Designing a nanobody against UPF0250 protein CL799_03335

The nanobody covers a surface of UPF0250 protein CL799_03335, from Gammaproteobacteria, made up of a helix bearing polar and charged side chains, a largely hydrophobic strand beside it, and the acidic and basic residues near the N-terminus. Every structure and outcome here comes from computation, and no affinity has been measured.

Target sequence: MNKESLLEYPTEFPIKALGRKHPDFREHVLKVIAIHAQFDNENDVREQISSNGNFISVTVTFMAENQEQVDSIYQSLHEHELVLMVF

Starting nanobody: DVQLVESGGGLVQAGGSLRLSCAASGFTGPIIQEYWGRQAPGKGREWVSGINLRKGVPAYASSVKGRFTISRDNAKNTLYLQMNNLKPEDTALYYCVKFPLYSGSGSSDPGHFRYWGQGTQVTVSS

The predicted pose of the binder on its target:
Amino acid sequence: MNKESLLEYPTEFPIKALGRKHPDFREHVLKVIAIHAQFDNENDVREQISSNGNFISVTVTFMAENQEQVDSIYQSLHEHELVLMVF
Amino acid sequence: DVQLVESGGGLVQAGGSLRLSCAASGFTGPIIQEYWGRQAPGKGREWVSGINLRKGVPAYASSVKGRFTISRDNAKNTLYLQMNNLKPEDTALYYCVKFPLYSGSGSSDPGHFRYWGQGTQVTVSS
């Protein structure tokens, strides 16, 4: 059995949210993450639409300060109505 | 202790079918999502299919949609991946991932976000 290694904080941390295509998906994801973290909308955010156009993902890379911050972001994204999967 | 055991892989001809299983035990808190990933030789890991357990709705990577079906047996705490119409490009080590709600100090395994097993090999010959 494997598990993700313990992180040494602070550390760069990429978080990805996946949802069905929605015109405001990016803005909703960024708003949730911004409650807990700081990042640059131009340089720290990547958006990808699936090849058939039905899904969209947003990846935000930020400087994570501690485990509780990361847990809070994952929980908030997972609970968001538009978010199907978090990574 | 957390245990994840993948099974059901093997060698099949193109067009064939396999059903993968992931049996899980030992989690002390709620799981918020589960998914299957895969890694082909010499390539990076890619997401295949997952379930957000709050919403209960499956999602699929475009490369497998229509061919693969994810499902759960909650009584057995087992995640499944039914793979139909397999292609040589599906050849990979398949692994299941469980994503607990909390990784914090109240769990028996603090500081970890994701758990995955050793994987089960799927080899599709042309």
């Amino acid at each position: 059995m494997n598990k993700e290694s313990l992180l040494e904080y602070p550390t760069e941390f990429p978080i990805k949210a996946l949802g069905r295509k929605h015109p405001d998906f990016r803005e909703h994801v960024l708003k949730v993450i911004a409650i807990h973290a700081q990042f640059d909308n131009e340089n720290d955010v990547r958006e990808q639409i699936s090849s058939n156009g039905n899904f969209i993902s947003v990846t935000v890379t930020f400087m994570a300060e501690n485990q509780e911050q990361v847990d809070s972001i994952y929980q908030s994204l997972h609970e968001h109505e538009l978010v199907l999967m978090v990574f | 202790d957390v245990q994840l055991v993948e099974s059901g892989g093997g060698l099949v001809q193109a067009g064939g079918s396999l059903r993968l299983s992931c049996a899980a035990s030992g989690f002390t808190g709620p799981i918020i999502q589960e998914y299957w990933g895969r890694q082909a030789p010499g390539k990076g890991r890619e997401w295949v299919s997952g379930i957000n357990l709050r919403k209960g709705v499956p999602a699929y990577a475009s490369s497998v949609k229509g061919r693969f079906t994810i499902s759960r047996d909650n009584a057995k705490n087992t995640l499944y991946l039914q793979m139909n119409n397999l292609k040589p490009e599906d050849t990979a080590l398949y692994y299941c991932v469980k994503f607990p709600l909390y990784s914090g100090s109240g769990s028996s395994d603090p500081g970890h976000f994701r758990y995955w097993g050793q994987g089960t090999q799927v080899t599709v010959s042309s």

Residues are numbered sequentially along each chain, without an antibody numbering scheme. Mutations are always in the nanobody, and each mutant is compared with the reference, the best design up to that point.

1. Problem: What does Q33L+G50K+F99H+S103D, spanning all three CDRs, do to the starting design? Solution: The mutant is predicted to bind far more weakly, and has no reliable pose. In the reference, Gln33 hydrogen-bonds to the backbone of target Val86, Phe99 rests on target Tyr74 and Val86, and Ser103 hydrogen-bonds to target Gln67 and Asp71. Leucine cannot make the Gln33 bond, lysine may crowd target Met85, and aspartate may repel Asp71, but these effects cannot be separated.

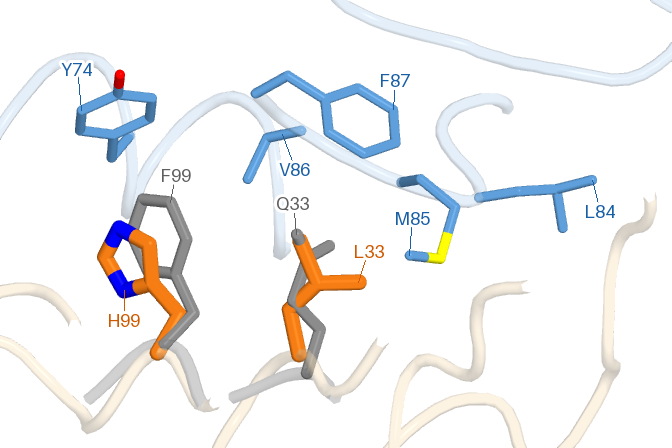
Q33L and F99H laid onto the earlier pose near target Tyr74, Met85 and Val86, with old side chains gray, new ones orange and target residues blue. The close-ups each come from a single predicted structure, whose polar contacts are dashed; the text follows the consensus of the predictions, so the two can differ.

2. Problem: How does Y35W+R114I, in CDR1 and CDR3, fare? Solution: The calculation disfavors it and finds no dependable pose. Tyr35 lies against target Met85 and Phe87, where tryptophan may be too large. Arg114 forms a salt bridge with target Glu4, which isoleucine cannot keep.

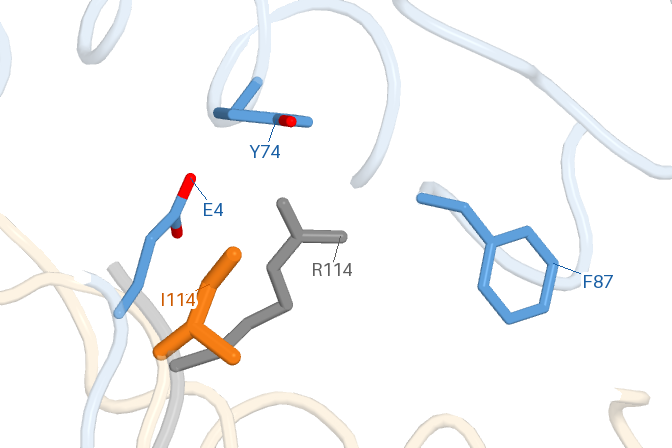
R114I laid onto the earlier pose beside target Glu4, Tyr74 and Phe87.

3. Problem: What follows from G50D+L53V, both in CDR2? Solution: By the model, this mutant is much less likely to bind, and its pose is uncertain. Gly50 only grazes target Met85, and Leu53 only grazes target His78. Little direct contact is at stake, so the trouble may be fitting a charged side chain beside a hydrophobic strand.

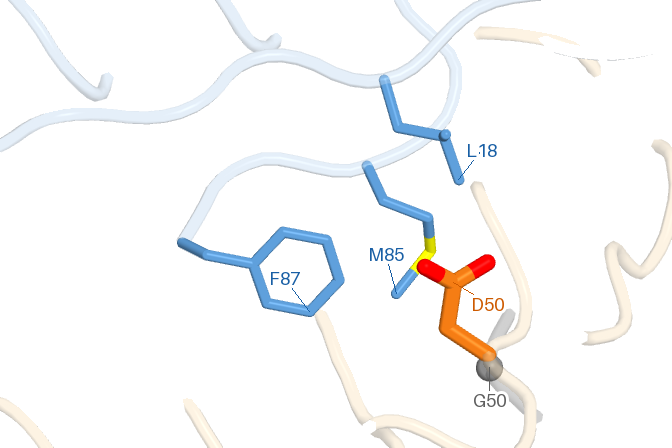
G50D laid onto the earlier pose near target Leu18, Met85 and Phe87.

4. Problem: Does G104K+P110R, which adds positive charge to CDR3, make a difference? Solution: Predicted binding is about unchanged, and the reference stays. Gly104 has no steady contact, and Lys104 merely brushes target Gln75. Arg110, like the proline, hardly reaches target Leu6. Both positions seem too peripheral for these charges to matter.

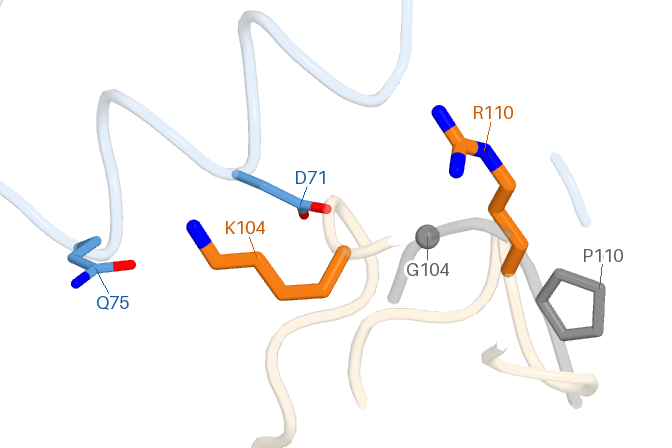
P110R and G104K, with target Asp71 and Gln75.

5. Problem: What happens with Q33I+F99W, in CDR1 and CDR3? Solution: The calculation strongly disfavors it, leaving no trustworthy pose. Isoleucine cannot reproduce the hydrogen bond from Gln33 to the backbone of target Val86. Tryptophan may also overfill the space Phe99 occupies against target Tyr74 and Val86.

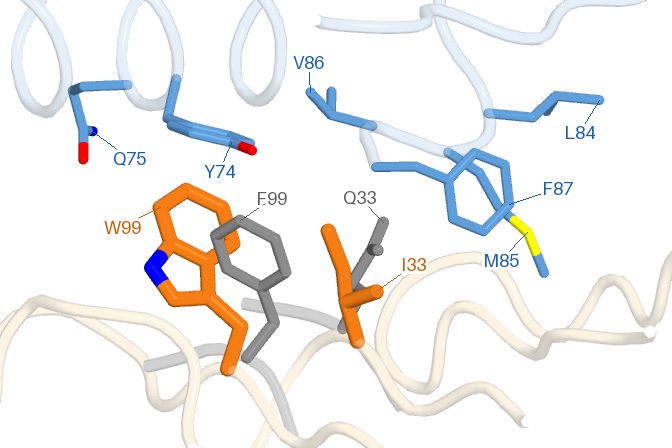
Q33I and F99W, with target Tyr74, Met85, Val86 and Phe87.

6. Problem: How does F99H+H112S, within CDR3, compare? Solution: It is predicted to bind more tightly and becomes the reference. His99 keeps a ring against target Tyr74 but gives up Val86. His112 lay along target Lys3 to Leu6 and hydrogen-bonded to the Glu4 backbone, whereas serine scarcely touches that stretch. Nanobody Asn52 gains a bond to the backbone of target His78, yet the contacts do not clearly explain the gain. F99H alone is unlikely to account for mutant 1.

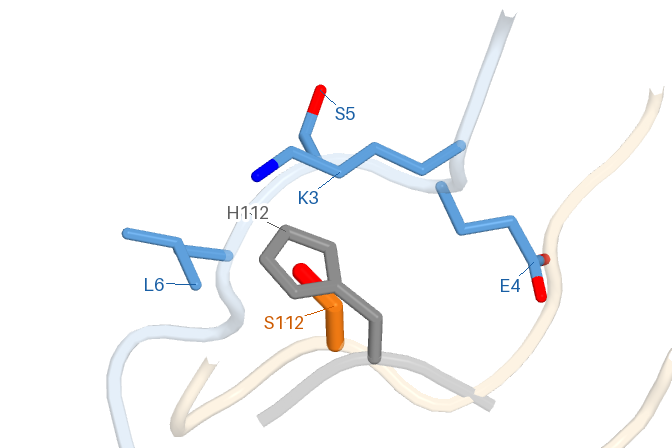
H112S beside target Lys3, Glu4, Ser5 and Leu6.

7. Problem: What comes of enlarging two CDR3 residues with S107Y+G111N? Solution: The model finds this mutant less likely to bind. Neither serine nor tyrosine at 107 holds a steady contact. Asn111 settles against target Leu6, which glycine only skimmed. These contacts offer no explanation for the decline.

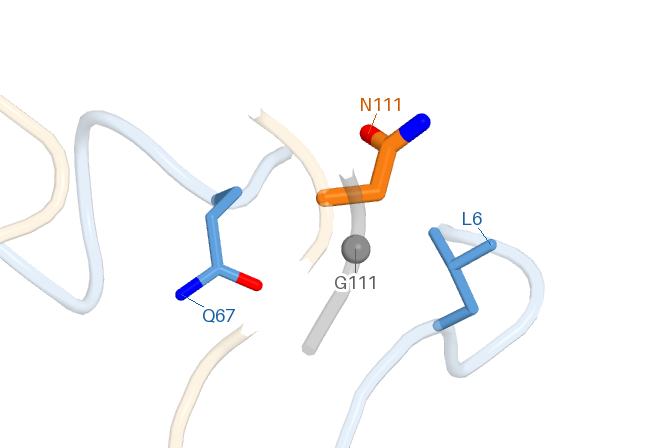
G111N with target Leu6 and Gln67.

8. Problem: What is the effect of E34V+D109L, which removes acids from CDR1 and CDR3? Solution: Weaker binding is predicted. Valine at 34 grazes target Met85 just as glutamate did. Asp109 had a salt bridge with target Lys3, while leucine finds no partner. That loss could contribute, but so could the change at 34.

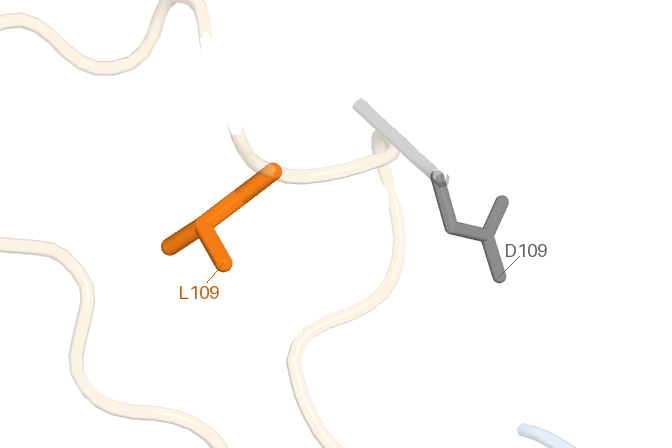
D109L, with the old binder laid onto the new pose and no target residue close enough to draw.

9. Problem: And what of D109P+G111N, both in CDR3? Solution: The calculation favors it, and both mutations are carried forward. Pro109 also abandons the salt bridge to target Lys3, so that bridge is dispensable. Asn111 now hydrogen-bonds to the backbone of target Leu7 and lies against Leu7 and Tyr9. Since G111N also appears in mutant 7, its value seems to depend on its neighbors; proline may shape the loop to suit it.

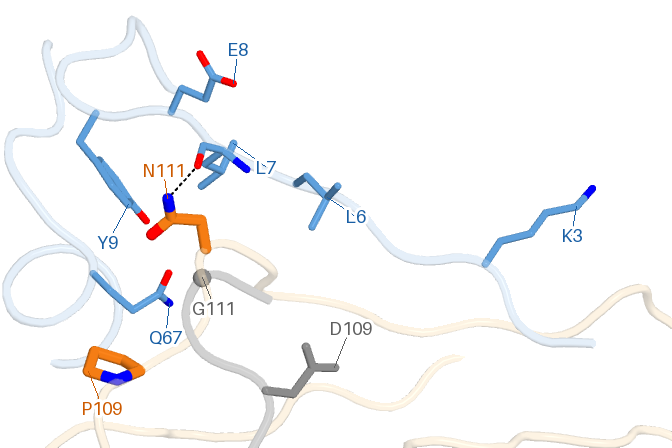
G111N and D109P, with target Lys3, Leu6, Leu7 and Tyr9.

10. Problem: Where does Y35D+G50P+L101M+S112E, across all three CDRs, leave the design? Solution: It is far less likely to bind, by the model, and no convincing pose emerges. Tyr35 loses the ring that met target Met85 and Phe87, and Leu101, against target Asp71 and Gln75, changes shape. Proline may distort the backbone at 50, while Glu112 may repel target Glu4. No single cause can be assigned.

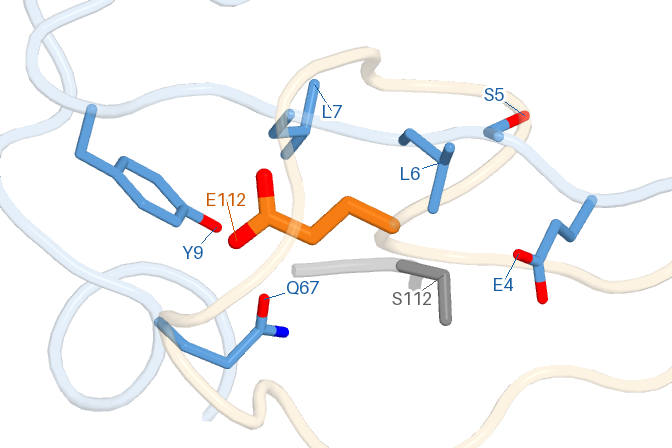
S112E laid onto the earlier pose near target Glu4, Ser5, Leu6 and Gln67.

11. Problem: How do the rings introduced by Q33Y+R114H, in CDR1 and CDR3, fare? Solution: Much weaker binding is predicted, with the pose unresolved. In this reference, Gln33 hydrogen-bonds to target His78 and the Val86 backbone, whereas Arg114 makes only glancing contacts. As with leucine and isoleucine, the suspicion is that tyrosine cannot stand in for the slim glutamine amide, though Gln33 is never mutated alone.

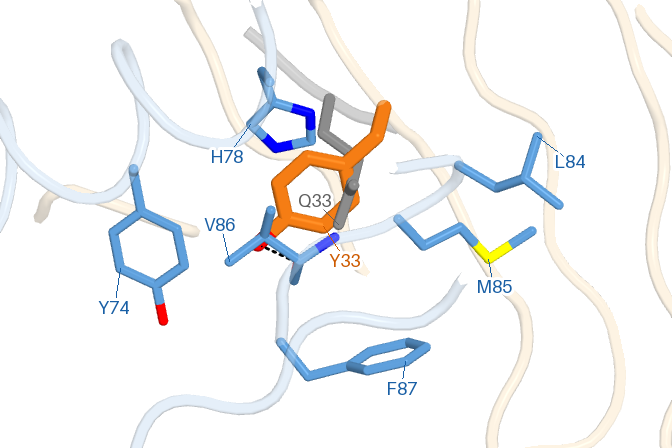
Q33Y with target His78, Met85 and Val86.

12. Problem: What does S112M+Y115D do at the end of CDR3? Solution: This mutant is heavily disfavored by the calculation. Ser112 and Tyr115 only skim the target; Met112 has no steady contact, and Asp115 just brushes target Lys3. The pose shifts, and nanobody Arg54 leaves target Gln75 and His78. The mutations may therefore act through loop shape.

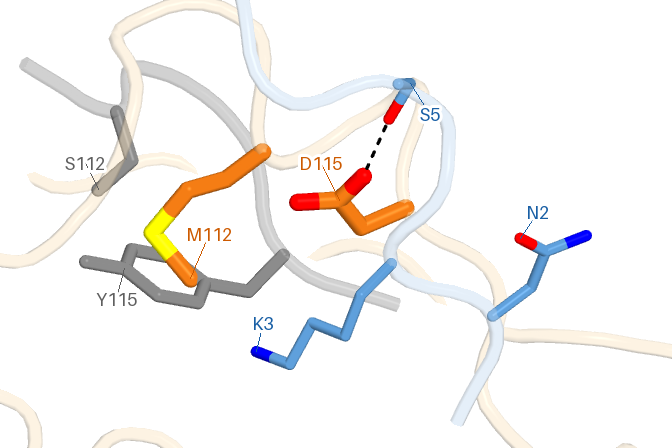
S112M and Y115D near target Asn2, Lys3 and Ser5, with the old binder laid onto the new pose.

13. Problem: What results from rewriting CDR3 with L101D+Y102L+S103R+F113V? Solution: The mutant is predicted to bind more tightly and takes over as the reference. Asp101 replaces leucine's packing with a hydrogen bond to target Gln75, and the backbone bond at 102 moves from target Asp71 to Gln75. Ser103 bonded to Asp71, whereas the longer Arg103 forms a salt bridge with target Glu79. Phe113 lay on target Leu7 and Phe13; Val113 sits against target Glu4, Asp71 and Tyr74, its backbone bonding to Asp71. The loop appears to match the polar helix better, with the credit shared.

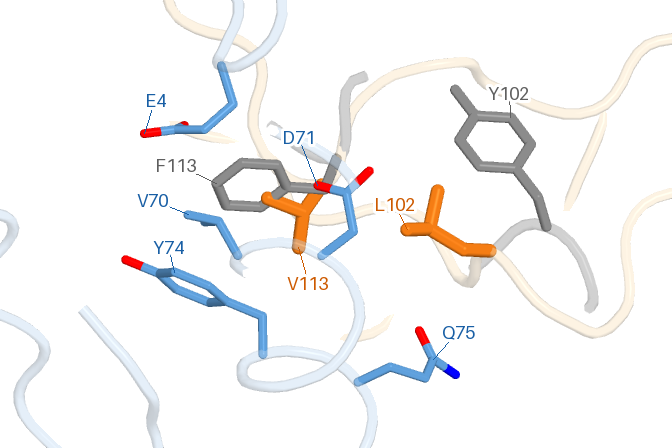
F113V and Y102L near target Glu4, Asp71, Tyr74 and Gln75, with the old binder laid onto the new pose.

14. Problem: What happens when S107Y+P109D returns aspartate to CDR3 position 109? Solution: The model makes binding much less likely. Asp109 restores the salt bridge with target Lys3 that proline lacks, and Tyr107, like serine, has no lasting contact. Elsewhere, nanobody Gln33 loses its packing on target Val86, and nanobody Trp47 leaves target Lys16. Losing proline or gaining tyrosine may unsettle the loop; an added salt bridge is no guarantee.

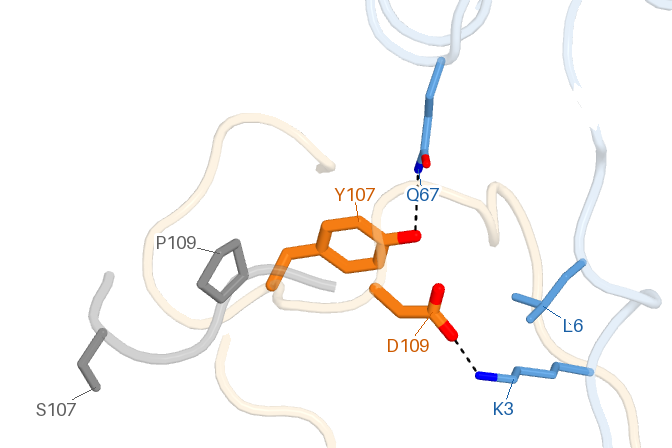
P109D and S107Y near target Lys3, Leu6 and Gln67, with the old binder laid onto the new pose.

15. Problem: What is the result of replacing prolines in CDR2 and CDR3 with P58T+P100V? Solution: The calculation favors this mutant, which becomes the reference. Position 58 has no steady contact before or after, and Val100 grazes target Gln75 as proline did. Elsewhere, nanobody Arg114 meets target Phe13 and Tyr115 meets target Asn2, while some packing on target Leu84 and Val86 is lost. Any benefit is probably indirect, perhaps through a freer backbone.

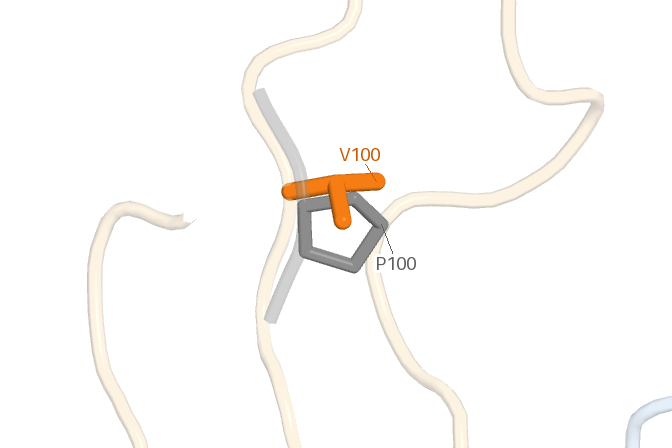
P100V, with no target residue close enough to draw.

16. Problem: How does Y35E+D101E, in CDR1 and CDR3, compare? Solution: It is about as likely to bind, by the model, so the reference stands. Glu35 rests on target Phe87 as tyrosine did, suggesting that a ring is not essential here. Glu101 keeps the hydrogen bond to target Gln75 but approaches the like-charged target Glu79, whose salt bridge with Arg103 disappears. New packing by nanobody Asn52 and Ala59 on target Met85 may compensate.

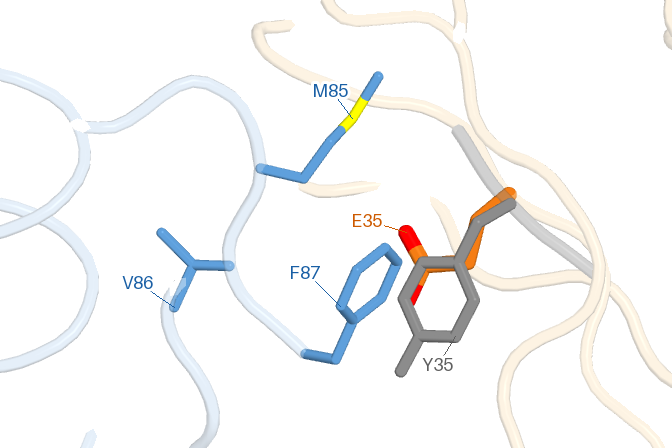
Y35E beside target Met85, Val86 and Phe87.

The best design overall is mutant 15, carrying P58T+F99H+P100V+L101D+Y102L+S103R+D109P+G111N+H112S+F113V. It is predicted to bind far more tightly than the start, with a confidently modelled interface.

Final nanobody: DVQLVESGGGLVQAGGSLRLSCAASGFTGPIIQEYWGRQAPGKGREWVSGINLRKGVTAYASSVKGRFTISRDNAKNTLYLQMNNLKPEDTALYYCVKHVDLRGSGSSPPNSVRYWGQGTQVTVSS

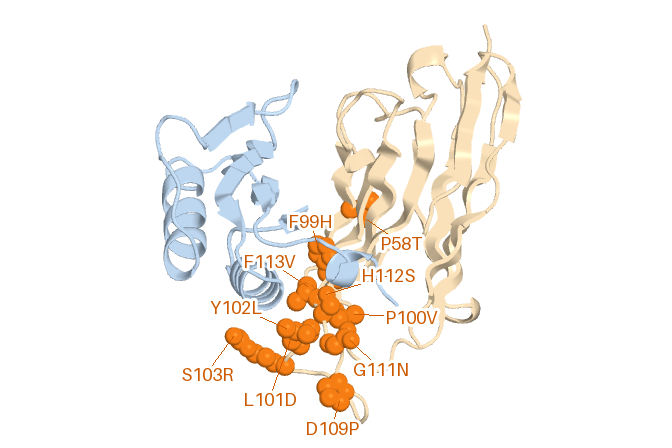
The final complex, with the target pale blue, the nanobody pale orange and the side chains that differ from the start as orange spheres.

What does this target want? Along its strand, the predictions favor hydrogen bonds to the backbone, surrounded by packing. The amides of nanobody Gln33 and Asn52 bond to target Val86 and Leu84, and the long Lys55 reaches the backbone of target His78, His80 and Val83. Nanobody Tyr35 and Trp47 cover target Phe87.

Against the helix, the calculation favors a mostly polar CDR3: a modest ring at 99 for target Tyr74 and His78, a short acid at 101 for Gln75, arginine at 103 for Glu79, and a compact valine at 113 beside Asp71 and Tyr74. Nanobody Arg114 pairs with target Glu4, while Pro109, Asn111 and a small Ser112 complete the favored loop.

The predictions argue against hydrophobic or aromatic replacements for Gln33, against substituting Gly50 or Arg114, and against tyrosine at 107 or long side chains at 112. All of these mutations come with others, so each warning is an inference.